# Mutations in a nanobody against a syntaxin-8-like protein

Target, a syntaxin-8-like protein from Neognathae (possibly a single domain): PPLVRRLSLYDASCQIAQEIAEKIQERNRYQRNGESSAKLNVVIRSSLQNLREKIDQLKDLLLRAVSTHQVTQLEGDRRQNLVDDLLTRQKQLQASYKNEGPEPDMI

Starting nanobody, numbered sequentially rather than by an antibody scheme: QVQLVESGGGLVQVGGSLRLSCVVSGSIIILGPMGWYRQAPGKRREMVADIKSNGNTNYAGSVKGRFTISRDNAKKTSYLQMNNVKPEDTGVYYCRLYIWDEYWGQGTQVTVSS

Structure prediction before any mutation:
């Protein structure tokens, strides 16, 4: 049988990133239709900031876990790569919101 | 709840083809890589291929040019297309999911016969 797991802060943050991607797609549809996206823009900006704050929290927690030997170096490196990928996704979402990158794919 | 199921294994003749699937169910977004590993009897589990959410792929040298990994984000599925299989490809193939507490599947057996 498959393994059942509760979502971590990282996994929950990935869900937030996906929600932002959906909202950016929705904002783009409003703009293509000549409709106002002002309320949606406020939500997207606040969500992008919230995601960045969670990424900062993840960085701090991981640094602490590695420095106090709560995880092995190998597991620390693996989790660091996950956090780096999430930060890259956040930067891509921000660029897409600013129309300085492609519309985000849903993952 | 997250579940991970491999399928598509079986018996395949040398030079033949086989396609493995790894399906992830549950309410999760997989931003990290999806990967395939394999383990032959008496050997360590080794990486075969992985694919990032953006489509970038990485292959073990022993399978490059013969195997192709792909990913369908909407279905939360990765596929490993195995072409021109060789006896050394025999083993149990495991799907690996790179989330915070990484998950491995139970494995699917691939047996390459002459």
């Amino acid at each position: 049988p498959p393994l059942v797991r509760r979502l971590s802060l990282y996994d929950a943050s990935c869900q937030i990133a996906q929600e932002i991607a959906e909202k950016i797609q929705e904002r783009n549809r409003y703009q293509r239709n000549g409709e106002s996206s002002a309320k949606l823009n406020v939500v997207i900006r606040s969500s992008l900031q919230n995601l960045r704050e969670k990424i900062d929290q993840l960085k701090d927690l991981l640094l602490r876990a590695v420095s106090t030997h709560q995880v092995t170096q190998l597991e620390g490196d693996r989790r660091q790569n996950l956090v780096d990928d999430l930060l890259t996704r956040q930067k891509q979402l921000q660029a897409s919101y600013k129309n300085e990158g492609p519309e985000p794919d849903m993952i | 709840q997250v579940q991970l199921v491999e399928s598509g294994g079986g018996l395949v003749q040398v030079g033949g083809s086989l396609r493995l699937s790894c399906v992830v169910s549950g309410s999760i977004i997989i931003l990290g890589p999806m990967g395939w590993y394999r383990q032959a009897p008496g050997k360590r589990r080794e990486m075969v291929a992985d694919i990032k959410s953006n489509g970038n792929t990485n292959y073990a040298g022993s399978v490059k040019g013969r195997f192709t990994i792909s990913r369908d984000n909407a279905k939360k599925t990765s596929y490993l297309q195995m072409n021109n299989v060789k006896p050394e490809d025999t083993g149990v193939y495991y799907c690996r999911l790179y989330i915070w507490d990484e998950y491995w599947g139970q494995g699917t057996q691939v047996t390459v016969s002459s």

All structures and effects came from comparing computed models of the complex, not from measurement.

## Y98E+I99Q

In the nanobody's CDR3, Y98 grazed target L82, and the I99 backbone hydrogen-bonded to target R78. The mutant was predicted to bind far less strongly than the starting design, which remained the working design. It could not be placed reliably, so contacts offered no explanation.

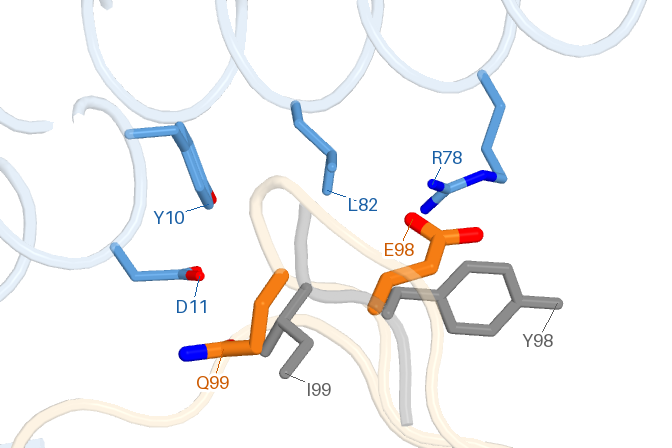
Y98E+I99Q overlaid on the earlier pose near target D11, R78 and L82, with old side chains gray, new ones orange and target residues blue. Throughout, dashed lines are the polar contacts of just the one model drawn; a bond that most other predictions lack is treated as absent in the text.

## S53Y+I99Q

S53 in CDR2 lay against target I107, while I99 made its backbone bond to target R78. Under these mutations, predicted affinity rose, and both entered the working design. Y53 only brushed target I107, but Q99 kept the backbone bond and added a hydrogen bond to target D11. An amide plausibly suited that carboxylate better than a hydrocarbon did, although neither mutation was tested alone.

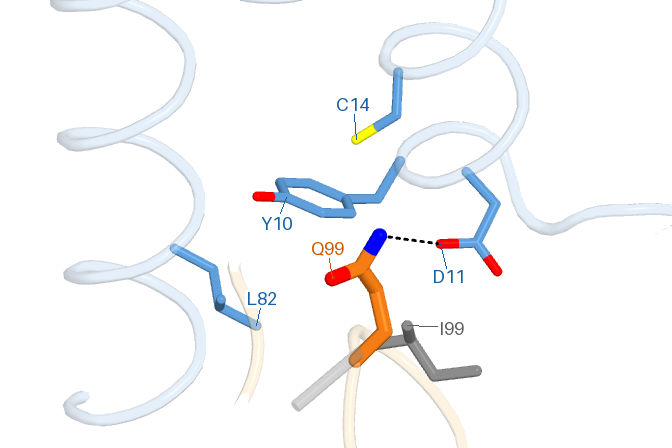
I99Q beside target Y10, D11, C14 and L82.

## G32Y+Y98N

G32 in CDR1 skimmed target L82, and Y98 now hydrogen-bonded to target E75 and rested on target R78. Modelled binding fell far below that of the working design. Y32 met target Y10, D11 and C14, and N98 hydrogen-bonded to target R78, but the pose shifted and Q99 lost its bond to target D11. A large ring replacing glycine may have displaced the nanobody.

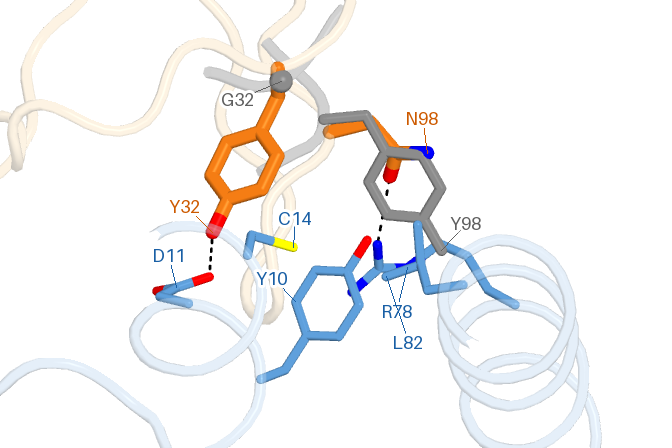
G32Y+Y98N near target Y10, D11, C14 and R78, with the old binder overlaid on the new pose.

## I29D+W100V

I29 in CDR1 touched target C14, A17, Q18, R89 and I107. W100 in CDR3 lay among target S8, Y10, L58, L62, R79 and V83. Making both mutations would probably compromise binding severely. D29 formed a salt bridge with target R89, but V100 packed only against target S8 and Y10, and the pose moved. Valine was likely too small to fill the tryptophan's site.

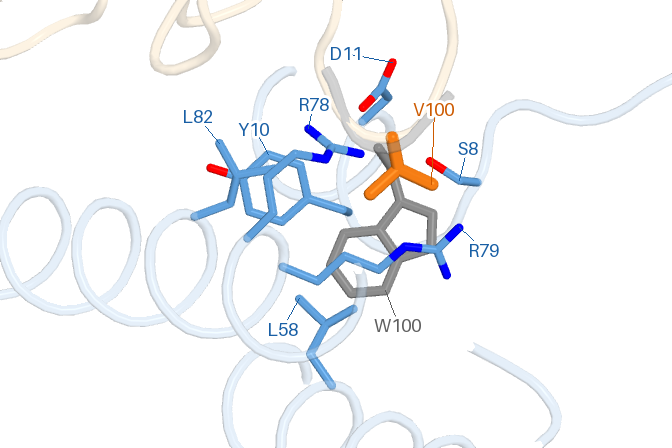
W100V among target S8, Y10, L58 and R79.

## S27Y+D101S

S27 in CDR1 hydrogen-bonded to target E22, and D101 in CDR3 formed a salt bridge with target R79. The pair made for a worse predicted binder. Y27 kept the hydrogen bond and added packing on target Q18, E19 and E22, whereas S101 made only glancing contacts. Losing the charge pair, along with W100's backbone bond to target R79, may have outweighed that gain.

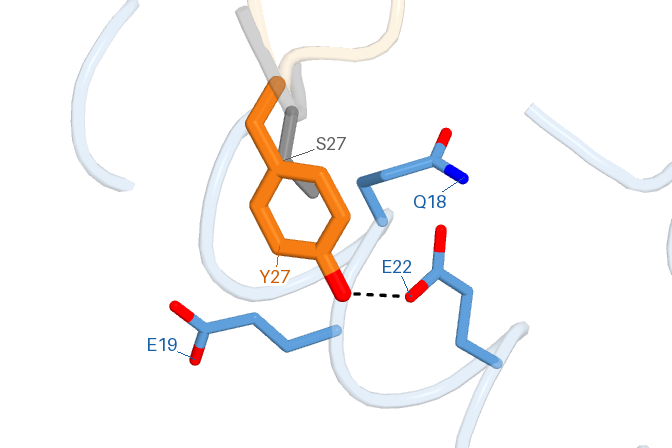
S27Y beside target Q18, E19 and E22.

## I29P+L31I

Besides packing, I29 shared a backbone hydrogen bond with target C14, while L31, also in CDR1, rested on target D85 and L86. The computed verdict was much weaker binding. P29 lost that bond and its contacts with target A17 and R89, and I31 merely grazed target Y10 and I107. Proline's rigid backbone or isoleucine's earlier branching could have reshaped the loop.

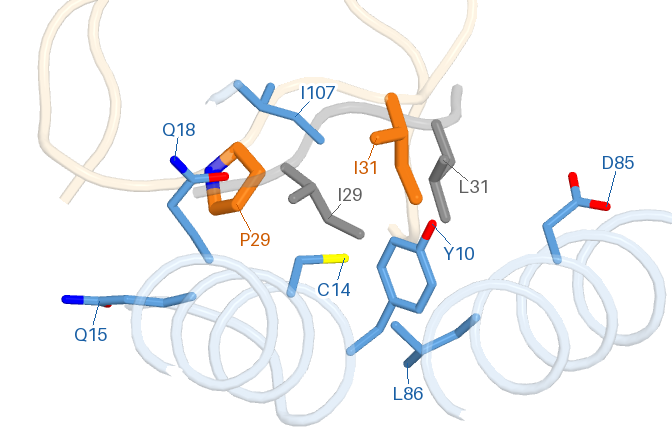
I29P+L31I near target C14, Q18, D85 and L86.

## L31N+Y98M

L31 contacted target D85 and L86, and Y98 engaged target E75 and R78. This mutant seemed, in the model, to bind far less strongly than the working design. N31 traded its packing for a hydrogen bond to target Y10, and M98 retained only target R78. A polar amide was perhaps a poor substitute for leucine beside target L86.

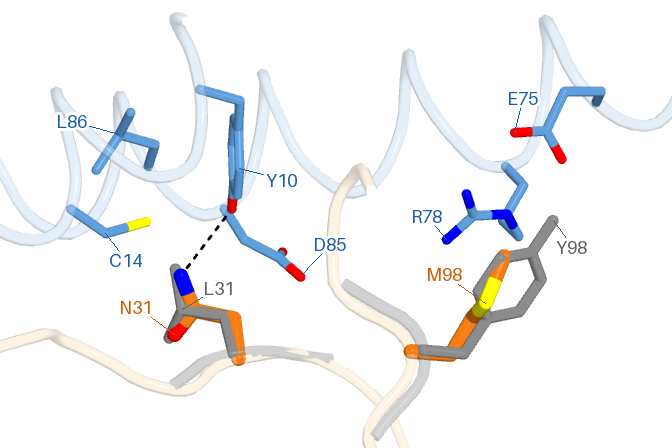
L31N+Y98M near target Y10, E75, R78 and L86.

## Y98E+Q99T

Y98 bridged target E75 and R78, and Q99 hydrogen-bonded to target D11 and R78. Under these mutations, predicted affinity dropped steeply. T99 preserved both bonds, and nanobody E102 gained a salt bridge with target R78, but E98 scarcely reached that arginine. Glutamate may have fitted poorly here, although the contacts did not explain so large a fall.

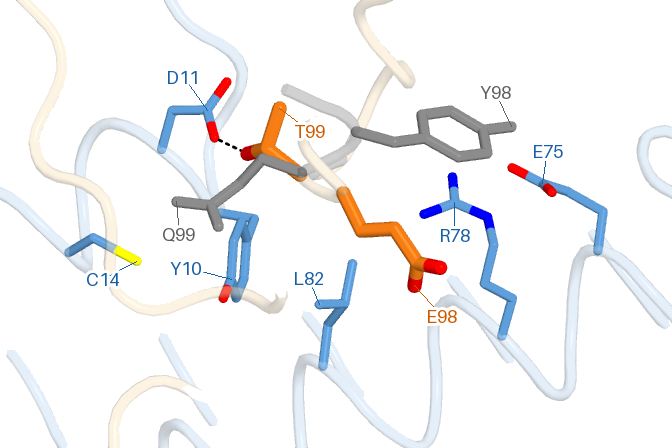
Y98E+Q99T near target D11, E75 and R78.

## I28V+L31T

In CDR1, I28 lay against target D11, C14 and Q15, and L31 against target D85 and L86. Per the model, binding moved sharply downward. No dependable pose emerged, so blaming the two smaller side chains for lost packing remained conjecture.

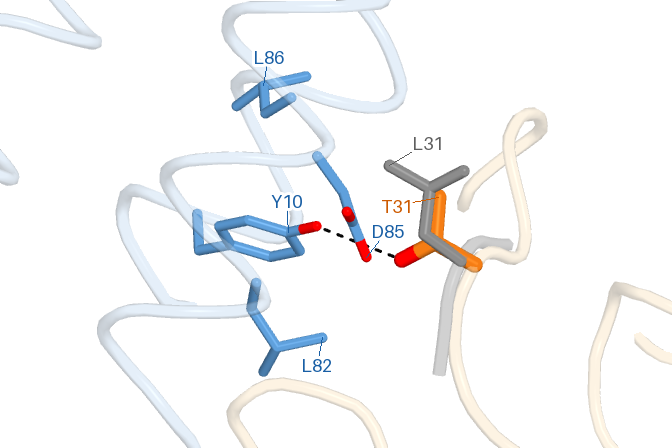
L31T near target Y10, L82, D85 and L86.

## I28V+Y103F

I28 touched target D11, C14 and Q15, while Y103 in CDR3 hydrogen-bonded to target D11. If both were replaced in this way, binding would probably be compromised. V28 held no consistent contact, and F103, lacking the hydroxyl, rested on target R5 instead. Either loss could have loosened the hold around target D11.

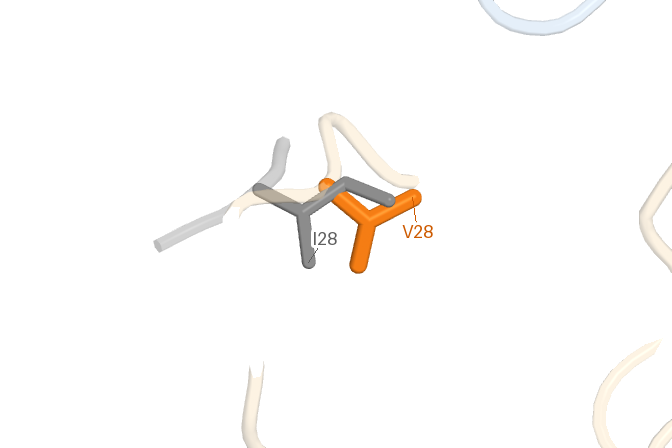
I28V with the old binder overlaid on the new pose and no target residue near enough to draw.

## I28V+Y53W

I28 packed along target D11, C14 and Q15, and Y53 lightly touched target I107. The mutations made for a far worse predicted binder. V28 no longer reached target D11, and W53 found no stable partner. These modest contact losses did not readily account for the size of the decline.

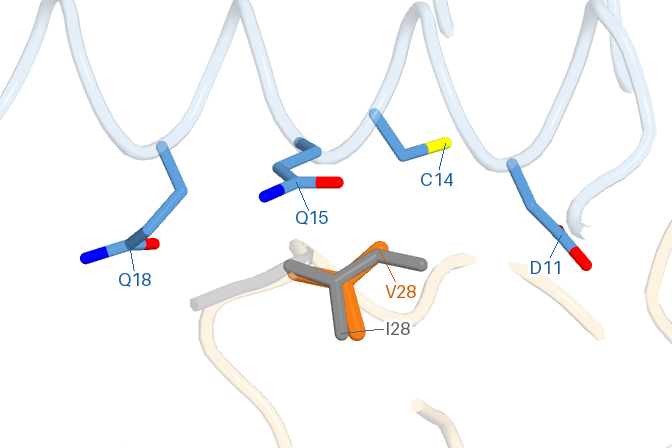
I28V beside target D11, C14, Q15 and Q18.

## I28F+L31D

I28 and L31 supplied CDR1 packing around target C14 and L86, respectively. The modelled verdict was greatly worsened binding. Without a trustworthy pose, the cause stayed uncertain, though F28 may have been too bulky, and D31 would have brought like charge toward target D85.

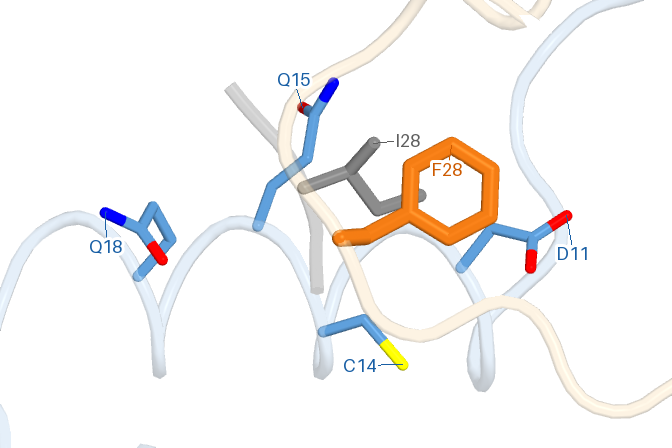
I28F beside target D11, C14, Q15 and Q18.

## W100Q+Y103N

W100 packed broadly and hydrogen-bonded through its backbone to target R78 and R79, while Y103 bonded to target D11. The mutant was predicted to bind far less strongly than the working design. Its placement was unresolved. As with valine earlier, glutamine probably could not replace the large ring at position 100.

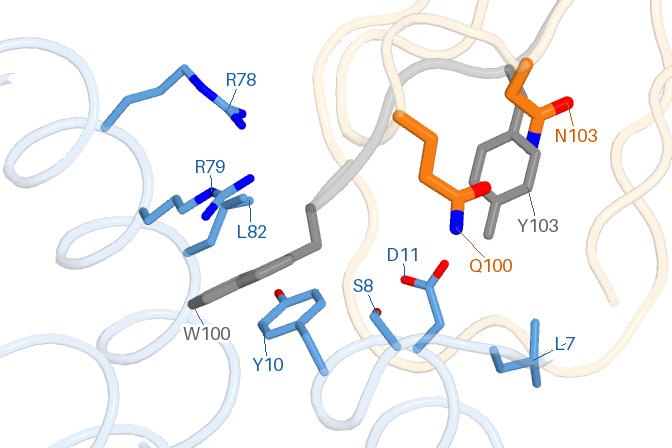
W100Q+Y103N overlaid on the earlier pose near target Y10, D11, R78 and R79.

## I29M+Y98S

I29 packed around target C14 and Q18, and Y98 engaged target E75 and R78. Under these mutations, predicted affinity barely moved, and the working design was retained. M29 kept the backbone bond and most of the packing, likely because it was similarly hydrophobic. S98 made only faint contacts, and D101 lost its salt bridge with target R79, suggesting that neither the tyrosine nor that bridge was indispensable.

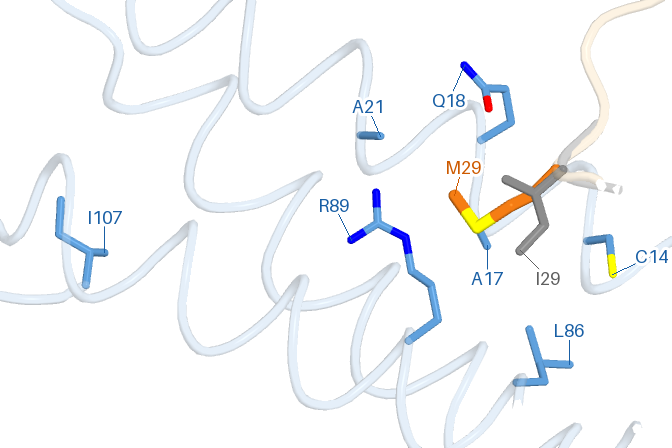
I29M among target C14, A17, Q18 and R89.

## I28V+Y98R

I28 contacted target D11, C14 and Q15, and Y98 lay by the oppositely charged target E75 and R78. Modelled binding moved downward. R98 formed a salt bridge with target E75 but brought positive charge near target R78. V28 lost target D11, and D101 lost its bridge to target R79. Repulsion and reduced packing may both have contributed.

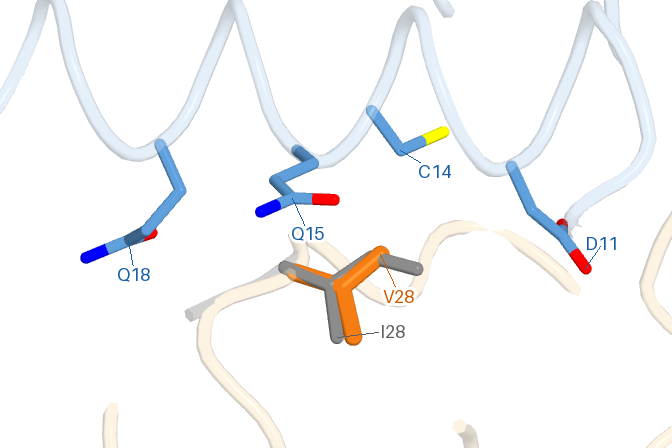
I28V alongside target D11, C14, Q15 and Q18.

## Y53F+Y98D

Y53 grazed target I107, while Y98 hydrogen-bonded to target E75 and leaned on target R78. Making both mutations would probably improve binding, and both entered the working design. F53 packed against target R89 and I107, and D98 and E102 each formed a salt bridge with target R78. Aspartate, being shorter, may have placed its charge better than glutamate had, but its share of the gain could not be separated from that of F53.

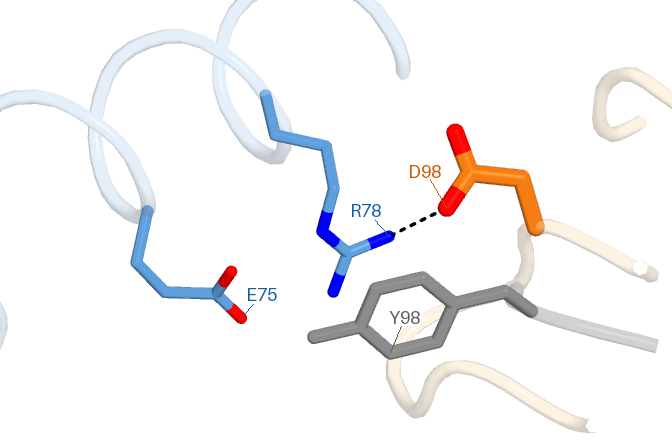
Y98D beside target E75 and R78.

## What the predictions favored

The best design carried S53F+Y98D+I99Q and was predicted to bind far better than the start, with a confidently modelled interface: QVQLVESGGGLVQVGGSLRLSCVVSGSIIILGPMGWYRQAPGKRREMVADIKFNGNTNYAGSVKGRFTISRDNAKKTSYLQMNNVKPEDTGVYYCRLDQWDEYWGQGTQVTVSS

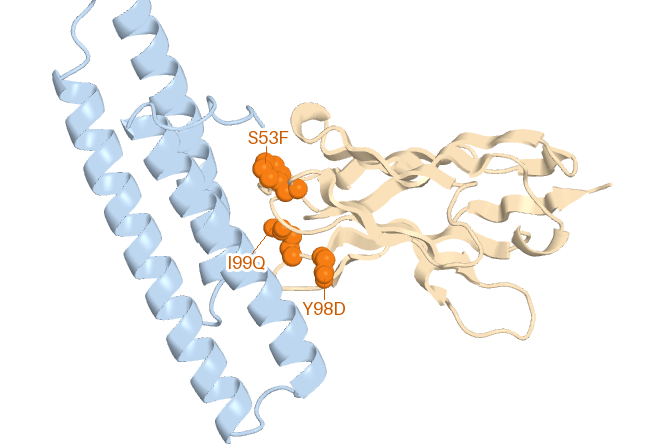
The final complex, with the target pale blue, the binder pale orange and side chains differing from the start as orange spheres.

The predictions favored a large aromatic at nanobody position 100, where tryptophan lay among target S8, Y10, L58, R79 and V83. Around it, they favored an amide at 99 for target D11, and acids at 98, 101 and 102 for target R78 and R79. In CDR2, F53 packed on target R89 and I107, and K52 paired with target D85. CDR1 fared best with aliphatic side chains: isoleucine or methionine at 29, near target C14 and Q18, and the original I28 and L31.

Mutants that shrank W100, replaced I28, L31, D101 or Y103, enlarged G32, or put glutamate or arginine at 98 all had weaker predicted binding. Because every mutation came with a partner, these preferences for individual positions remained inferences.